# Mutating a nanobody at the helical face of an anti-sigma factor antagonist

The nanobody covered a helical surface of an anti-sigma factor antagonist from an unclassified Marinomonas, where a hydrophobic patch was bordered by serines, a histidine and charged side chains. All structures and outcomes described here were computed, and none was measured in a laboratory.

Target sequence: MIMQTQYDEKKHALVIQIEGRFDFSCHKAFKDAYSSVESNCKFELDMTKVTYVDSSALGMLLLLRDYAGGDQGEIVLSHCNDAVEKILRIANFDRLFSLH

Starting nanobody: QVQLVESGGGLVQAGGSLRLACIASGRSISFFAMAWFRQAPGKEREFVAAINHDGDSTYYGESVKGRFTISRDNAKNTVYLQMNRLKPEDTAVYFCAAGFFAPGTKATEEDVDFWGQGTQVTVSS

Predicted starting complex, target first:
Amino acid sequence: MIMQTQYDEKKHALVIQIEGRFDFSCHKAFKDAYSSVESNCKFELDMTKVTYVDSSALGMLLLLRDYAGGDQGEIVLSHCNDAVEKILRIANFDRLFSLH
Amino acid sequence: QVQLVESGGGLVQAGGSLRLACIASGRSISFFAMAWFRQAPGKEREFVAAINHDGDSTYYGESVKGRFTISRDNAKNTVYLQMNRLKPEDTAVYFCAAGFFAPGTKATEEDVDFWGQGTQVTVSS
Repeated sequence: MIMQTQYDEKKHALVIQIEGRFDFSCHKAFKDAYSSVESNCKFELDMTKVTYVDSSALGMLLLLRDYAGGDQGEIVLSHCNDAVEKILRIANFDRLFSLH
Repeated sequence: QVQLVESGGGLVQAGGSLRLACIASGRSISFFAMAWFRQAPGKEREFVAAINHDGDSTYYGESVKGRFTISRDNAKNTVYLQMNRLKPEDTAVYFCAAGFFAPGTKATEEDVDFWGQGTQVTVSS
């Protein structure tokens, strides 16, 4: 699993790029990534290269949302493949996150 | 936010049994691996047992293996620690913990996102 970050000045957003399996093994890297910026930033998770998510990934997304201020936070999950998007929608995460 | 509250601690004679419960609120524990840690006076907190999010995989510290059993009931948002054949060296404050751990492995404190307040277990000789 690879995780890279860059701050997009135009969007005022931290972009977190995730590659491979998004599971429990990502926990420290993911937490370090989003906690590196103030909680009032926008967050975009680039899911282009994500192949798999599980309940751990869903839990980690909820922790990111807590960090970002819950309903007041702006979090985008972009470029999810069909399987990942289906998992997210079945869990009603489209009500908590913006899927693009 | 997850709040974890332990119960079931107390004073017990050596050879006895206790069952600890950890009730979570704020969010379902079905997303988390769960663990128990303990801290004896003057010692660092040590790992006791871990269980993955759906309960299929458990792991035990060597000093408690065969005597303690971790289990979970996600519908009740609760984790249990059954402690049998208790020894004086099991005397400690026991903490419930939630985080993300590899199935079938020891949890470390770095992997813990939420801690309970702890419950005292005292085993008299």

Numbering is sequential along each chain rather than by an antibody scheme, and residues belong to the binder unless assigned to the target. Initially, F31 in CDR1 and F100 in CDR3 covered the patch around target G59, while R27 and D113 formed salt bridges at its edges. Each mutant was built from and compared with the reference, the best design up to that point.

## F to I at position 31, H to W at position 53

F31 lay against target S55, L58, G59 and L62, and H53 in CDR2 hydrogen-bonded to target S55. The predicted outcome was a loss of affinity. No reliable pose emerged, so contacts could not explain it.

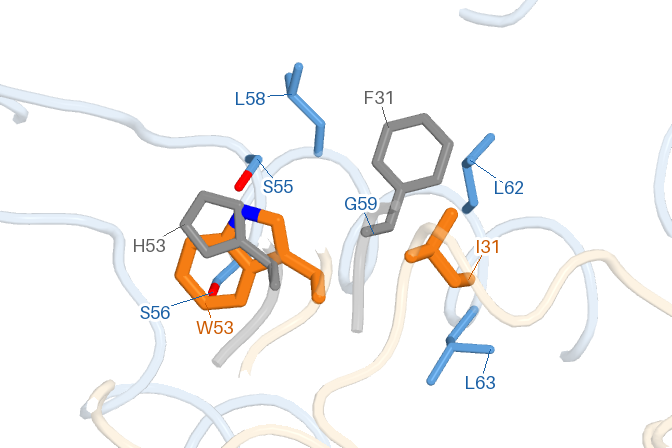
Mutations to I31 and W53 near target S55, L58 and L62, with old side chains gray, new ones orange and target residues blue. In every panel, a dashed line is a polar contact in that particular model; the text counts only contacts that most of the models share.

## R to S at position 27, F to M at position 100

R27 in CDR1 touched target L62 and paired with target D66; F100 contacted target F24, H27, S56, G59, M60 and L63. These mutations impaired modelled binding. S27 lost the salt bridge, M100 missed target G59 and M60, and hydrogen bonds disappeared elsewhere, so either mutation could have been responsible.

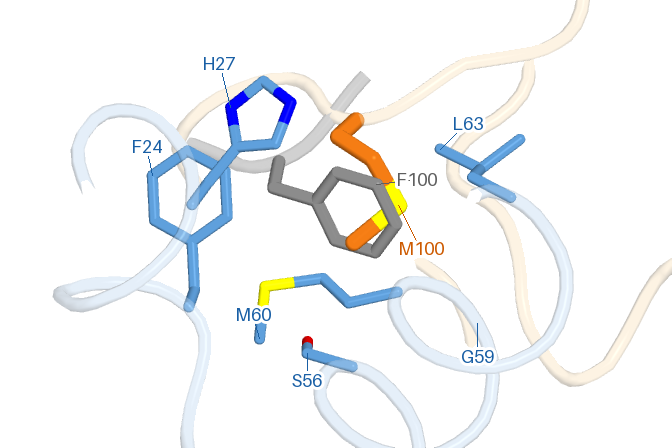
The mutation to M100 among target F24, G59, M60 and L63.

## H to R at position 53, A to K at position 102

H53 bonded to target S55, and A102 in CDR3 rested on target F24. Predicted binding dropped sharply. The pose was uncertain, but long cationic side chains may have fitted these sites poorly.

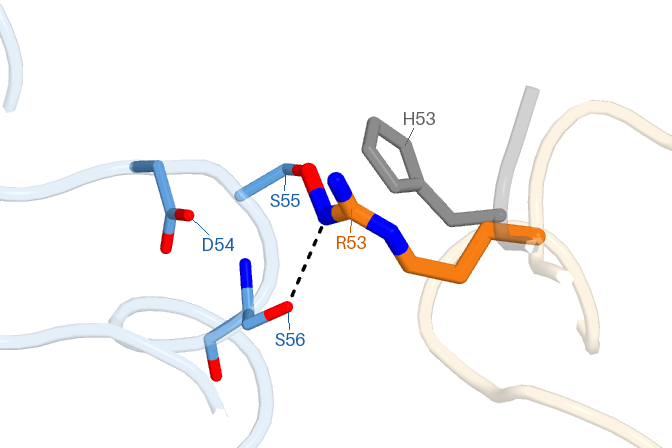
The mutation to R53 beside target D54, S55 and S56.

## S to T at position 30, H to N at position 53

S30 in CDR1 only grazed target S55, the partner of H53. The pair was computed to be strongly stabilizing for binding and was carried forward. T30 made a backbone hydrogen bond with target S55, and N53 bonded to target S55 and S56, although F32 lost contact with target L63. The compact amide probably suited the adjacent serines, but its contribution was not isolated.

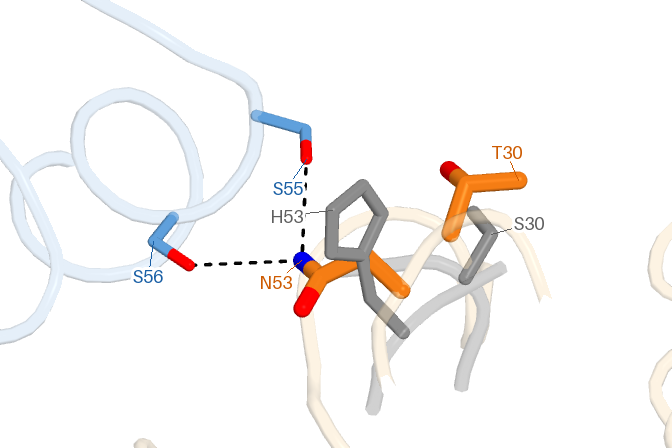
Mutations to T30 and N53 beside target S55 and S56.

## F to K at position 31, F to L at position 100

F31 now contacted target L58, G59, L62 and F93, while F100 covered the neighbouring patch. A large loss of affinity was predicted. No dependable pose was found; placing a charge among hydrophobic residues was plausibly costly.

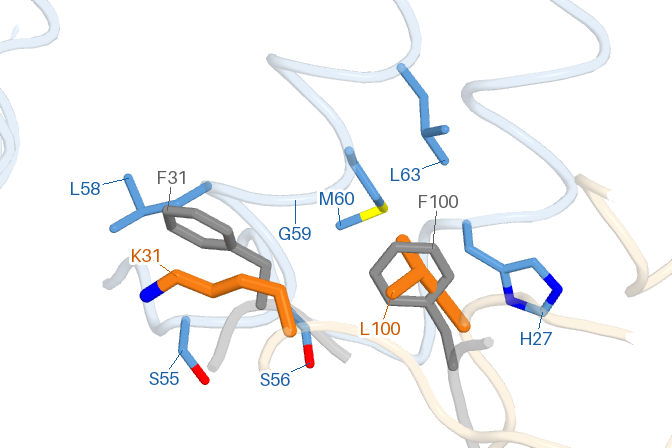
Mutations to K31 and L100 near target L58, G59 and M60.

## F to K at position 31, A to N at position 102

F31 occupied its leucine-lined site, and A102 touched target F24. This pair severely impaired predicted binding. The pose was again unresolved, and the recurrence cast suspicion on K31 without clearing N102.

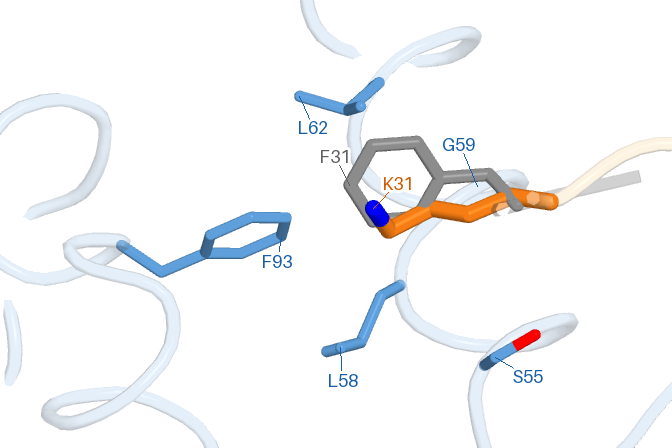
The mutation to K31 near target L58, L62 and F93.

## F to D at position 31, D to F at position 113

F31 covered the target leucines, while D113 in CDR3 engaged target H27, K31 and L63. Modelled binding fell steeply. The nanobody could not be placed reliably, perhaps because burying a carboxylate at position 31 was unfavorable.

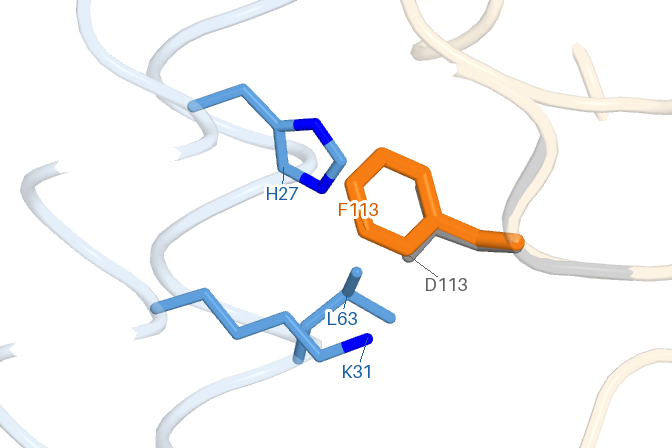
The mutation to F113, laid onto the earlier pose, near target H27, K31 and L63.

## D to W at position 111, D to S at position 113

D111 in CDR3 brushed target H27; D113 hydrogen-bonded to that histidine and formed a salt bridge with target K31. The computed verdict was roughly neutral, and the reference was retained. W111 only skimmed target H27 and K28, and S113 target H27 and L63. The aspartate's bonds therefore seemed dispensable, unless tryptophan compensated.

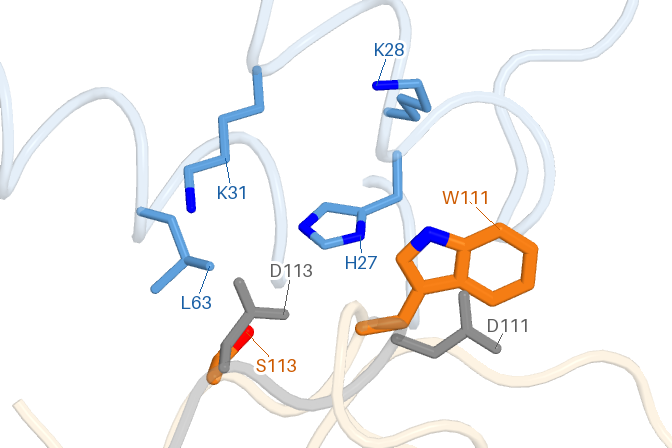
Mutations to W111 and S113 near target H27, K28 and K31.

## K to E at position 106, D to E at position 113

K106 in CDR3 had no persistent partner, whereas D113 met target H27, K31 and L63. The prediction was a gain of affinity, and this mutant became the reference. E113 kept those interactions and added packing against target H27 and K31, probably through its greater length. E106 made no lasting contact, though its reversed charge may have contributed.

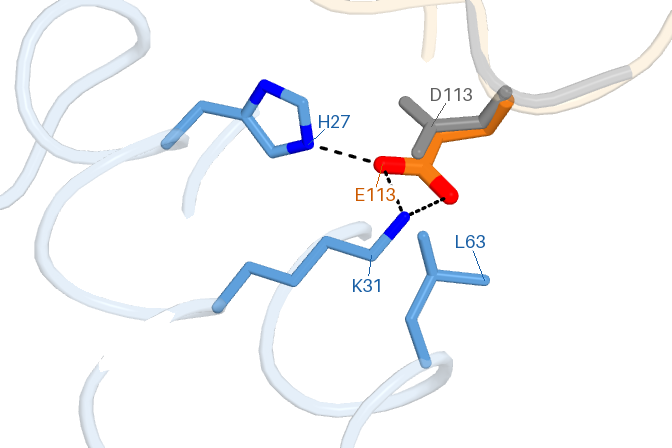
The mutation to E113 beside target H27, K31 and L63.

## T to D at position 30, F to R at position 101

T30 bonded to target S55, and F101 in CDR3 lightly touched target F24. Together the mutations greatly impaired modelled binding. No trustworthy pose remained to show which new charge mattered.

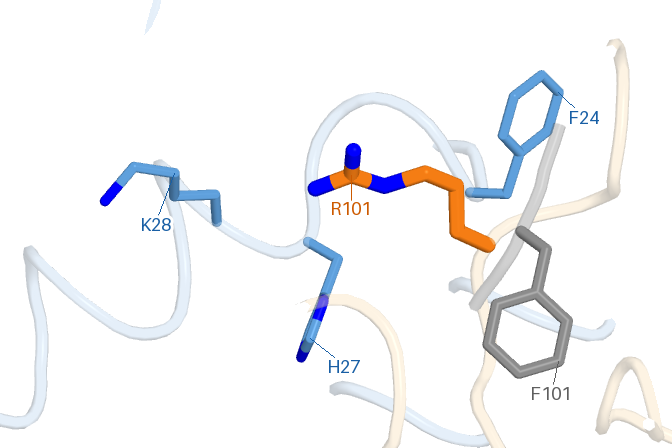
The mutation to R101, laid onto the earlier pose, near target F24, H27 and K28.

## D to S at position 111, E to Y at position 113

D111 grazed target H27, and E113 held the salt bridge to target K31. Predicted binding rose, and both mutations were kept. S111 hydrogen-bonded to target H27, while Y113 bonded to that histidine's side chain and backbone and lay against target H27, K31 and L63. The added hydrogen bonds and aromatic surface apparently outweighed the lost ion pair.

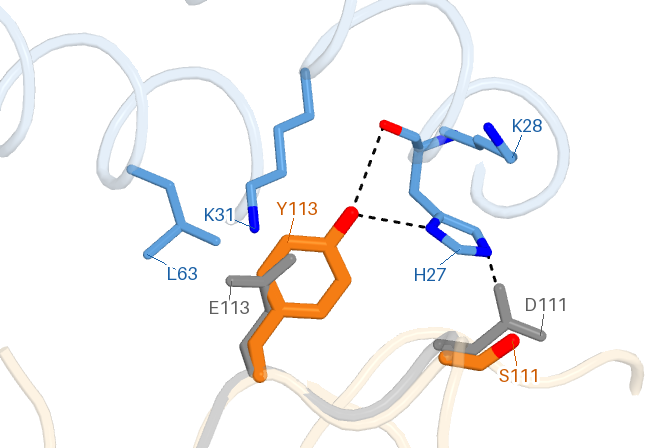
Mutations to S111 and Y113 beside target H27, K31 and L63.

## F to Y at position 31, Y to H at position 113

F31 reached target L58, G59, L62 and F93, and Y113 bonded to target H27. The pair was predicted to destabilize binding. Y31 lost target F93, and H113 retained only target L63; either loss could have accounted for the decline.

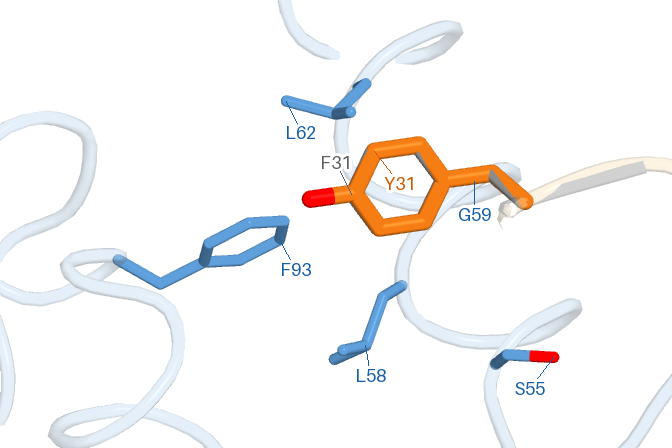
The mutation to Y31 near target L58, L62 and F93.

## F to I at position 31, Y to L at position 113

Both original rings rested on target leucines, and Y113 also bonded to target H27. The predicted loss of affinity was large. The pose was unresolved, but aliphatic side chains presumably could not replace the flat rings or the hydroxyl.

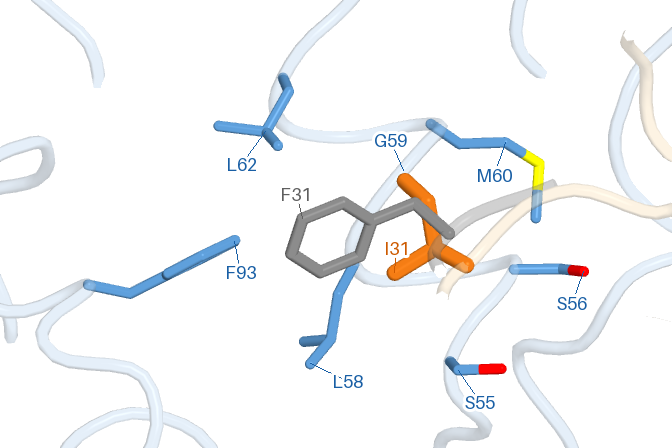
The mutation to I31, laid onto the earlier pose, near target L58, L62 and F93.

## F to Y at position 100, S to E at position 111

F100 contacted target F24, H27, S56, M60 and L63, and S111 bonded to target H27. The mutations weakened computed binding. Y100 kept the same partners, whereas E111 touched target H27 without a hydrogen bond. That loss, or a hydroxyl in nonpolar surroundings, was a likely cause.

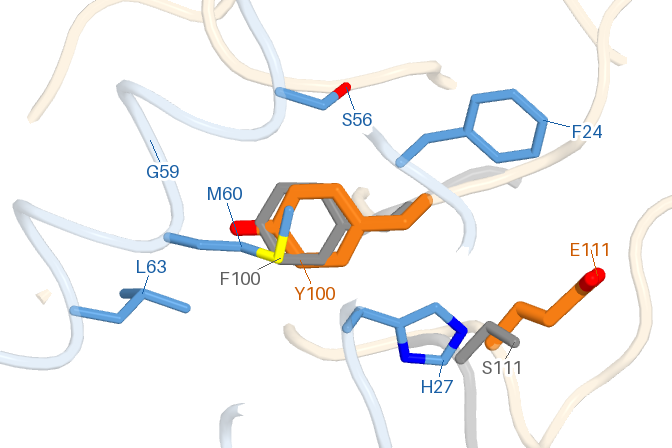
Mutations to Y100 and E111 near target F24, H27 and M60.

## F to L at position 31, F to I at position 114

F31 sat against target L58 and L62, and F114 in CDR3 against target L63. Expected binding dropped sharply. No convincing pose was obtained, suggesting that hydrophobicity alone was insufficient at one or both positions.

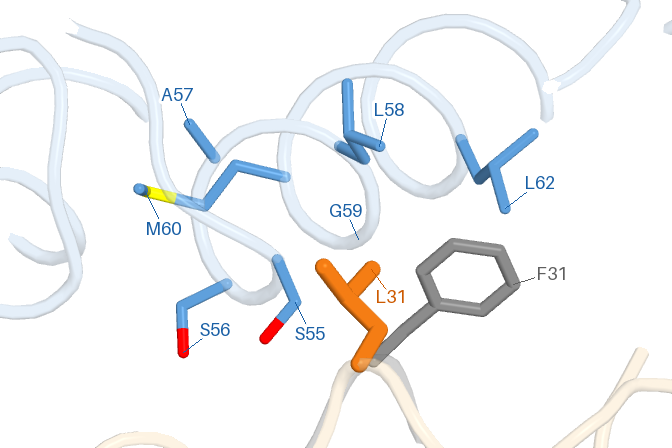
The mutation to L31, laid onto the earlier pose, near target L58, G59 and L62.

## F to Y at position 32, Y to D at position 113

F32 in CDR1 had regained contact with target L63, and Y113 engaged target H27, K31 and L63. The modelled effect was strongly destabilizing. D113 restored the salt bridge, but the pose shifted, Y32 only skimmed target G59 and L63, and S111 lost its hydrogen bond. Undoing earlier changes at position 113 probably explained part of the decline.

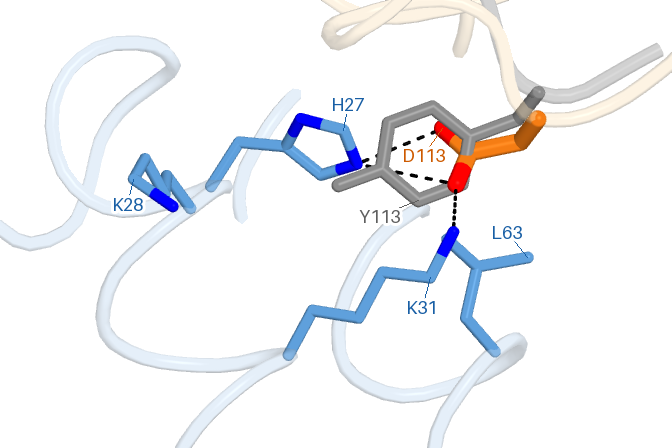
The mutation to D113 beside target H27, K31 and L63.

## F to Q at position 100, A to Y at position 102

F100 spanned the central patch, sharing target F24 with A102. A large loss of affinity was computed. Y102 still touched target F24, but Q100 kept only target H27 and a hydrogen bond to target S56. N53, S111 and Y113 lost hydrogen bonds, and R27 approached the like-charged target R65, suggesting that the disturbance spread across the interface.

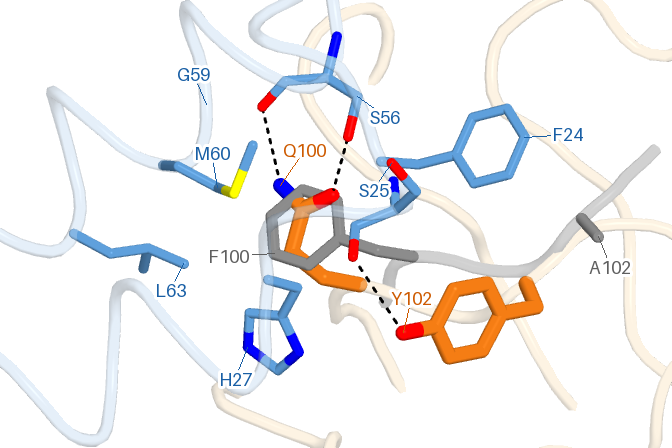
Mutations to Q100 and Y102 near target F24, H27 and S56.

## F to L at position 100, F to S at position 101

F100 lay against target F24 and its neighbours, while F101 made only glancing contact. The pair badly impaired predicted binding. L100 retained most partners and S101 grazed target F24 and S56, but Q1 and N53 lost hydrogen bonds to target D66 and S56, respectively. One or both rings may have supported the loop's shape.

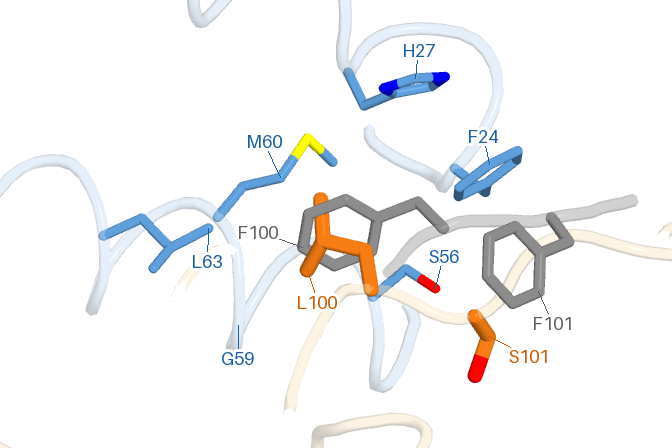
Mutations to L100 and S101 near target F24, S56 and M60.

## F to A at position 100, Y to I at position 113

F100 and Y113 both contacted target H27 and L63. Predicted binding fell steeply. No reliable pose survived, plausibly because removing both rings stripped CDR3 of much of its contact surface.

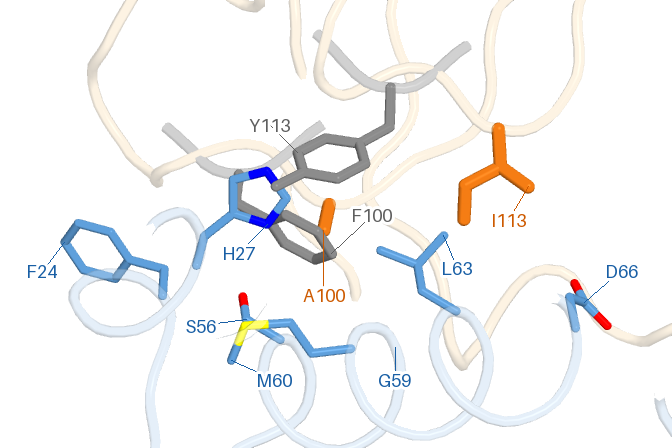
Mutations to A100 and I113 near target F24, H27 and L63.

## The final design and the target's preferences

The best design carried T30, N53, E106, S111 and Y113, and was predicted to bind far better than the start, with a confidently modelled interface.

Final nanobody: QVQLVESGGGLVQAGGSLRLACIASGRSITFFAMAWFRQAPGKEREFVAAINNDGDSTYYGESVKGRFTISRDNAKNTVYLQMNRLKPEDTAVYFCAAGFFAPGTEATEESVYFWGQGTQVTVSS

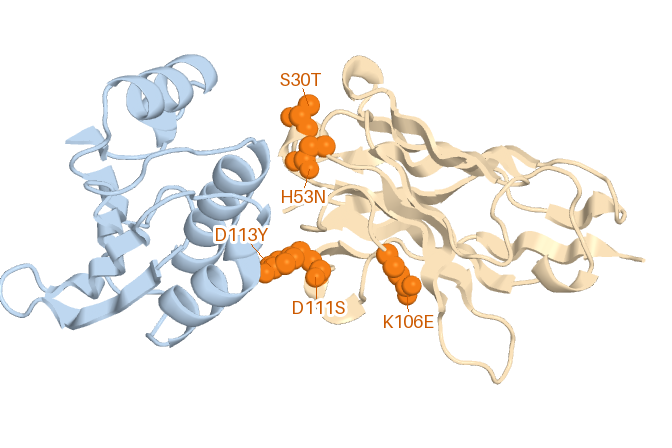
The final complex, with the target pale blue, the binder pale orange and side chains differing from the start as orange spheres.

Because mutations came in pairs, single-position preferences remained inferences. The predictions favored phenylalanine at position 31, against target L58, L62 and F93, and at position 100, against target F24, M60 and L63. F32, A102, P103 and F114 extended this nonpolar contact, and R27 paired with target D66. At the rim, the predictions favored neutral hydrogen-bonding residues: T30 and N53 at the target serines, and S111 and Y113 at target H27, where tyrosine appeared preferable to a salt bridge with target K31. They argued against charged or aliphatic residues at position 31, smaller or polar residues at position 100, and even tyrosine at either, as well as against replacing F101 or enlarging A102.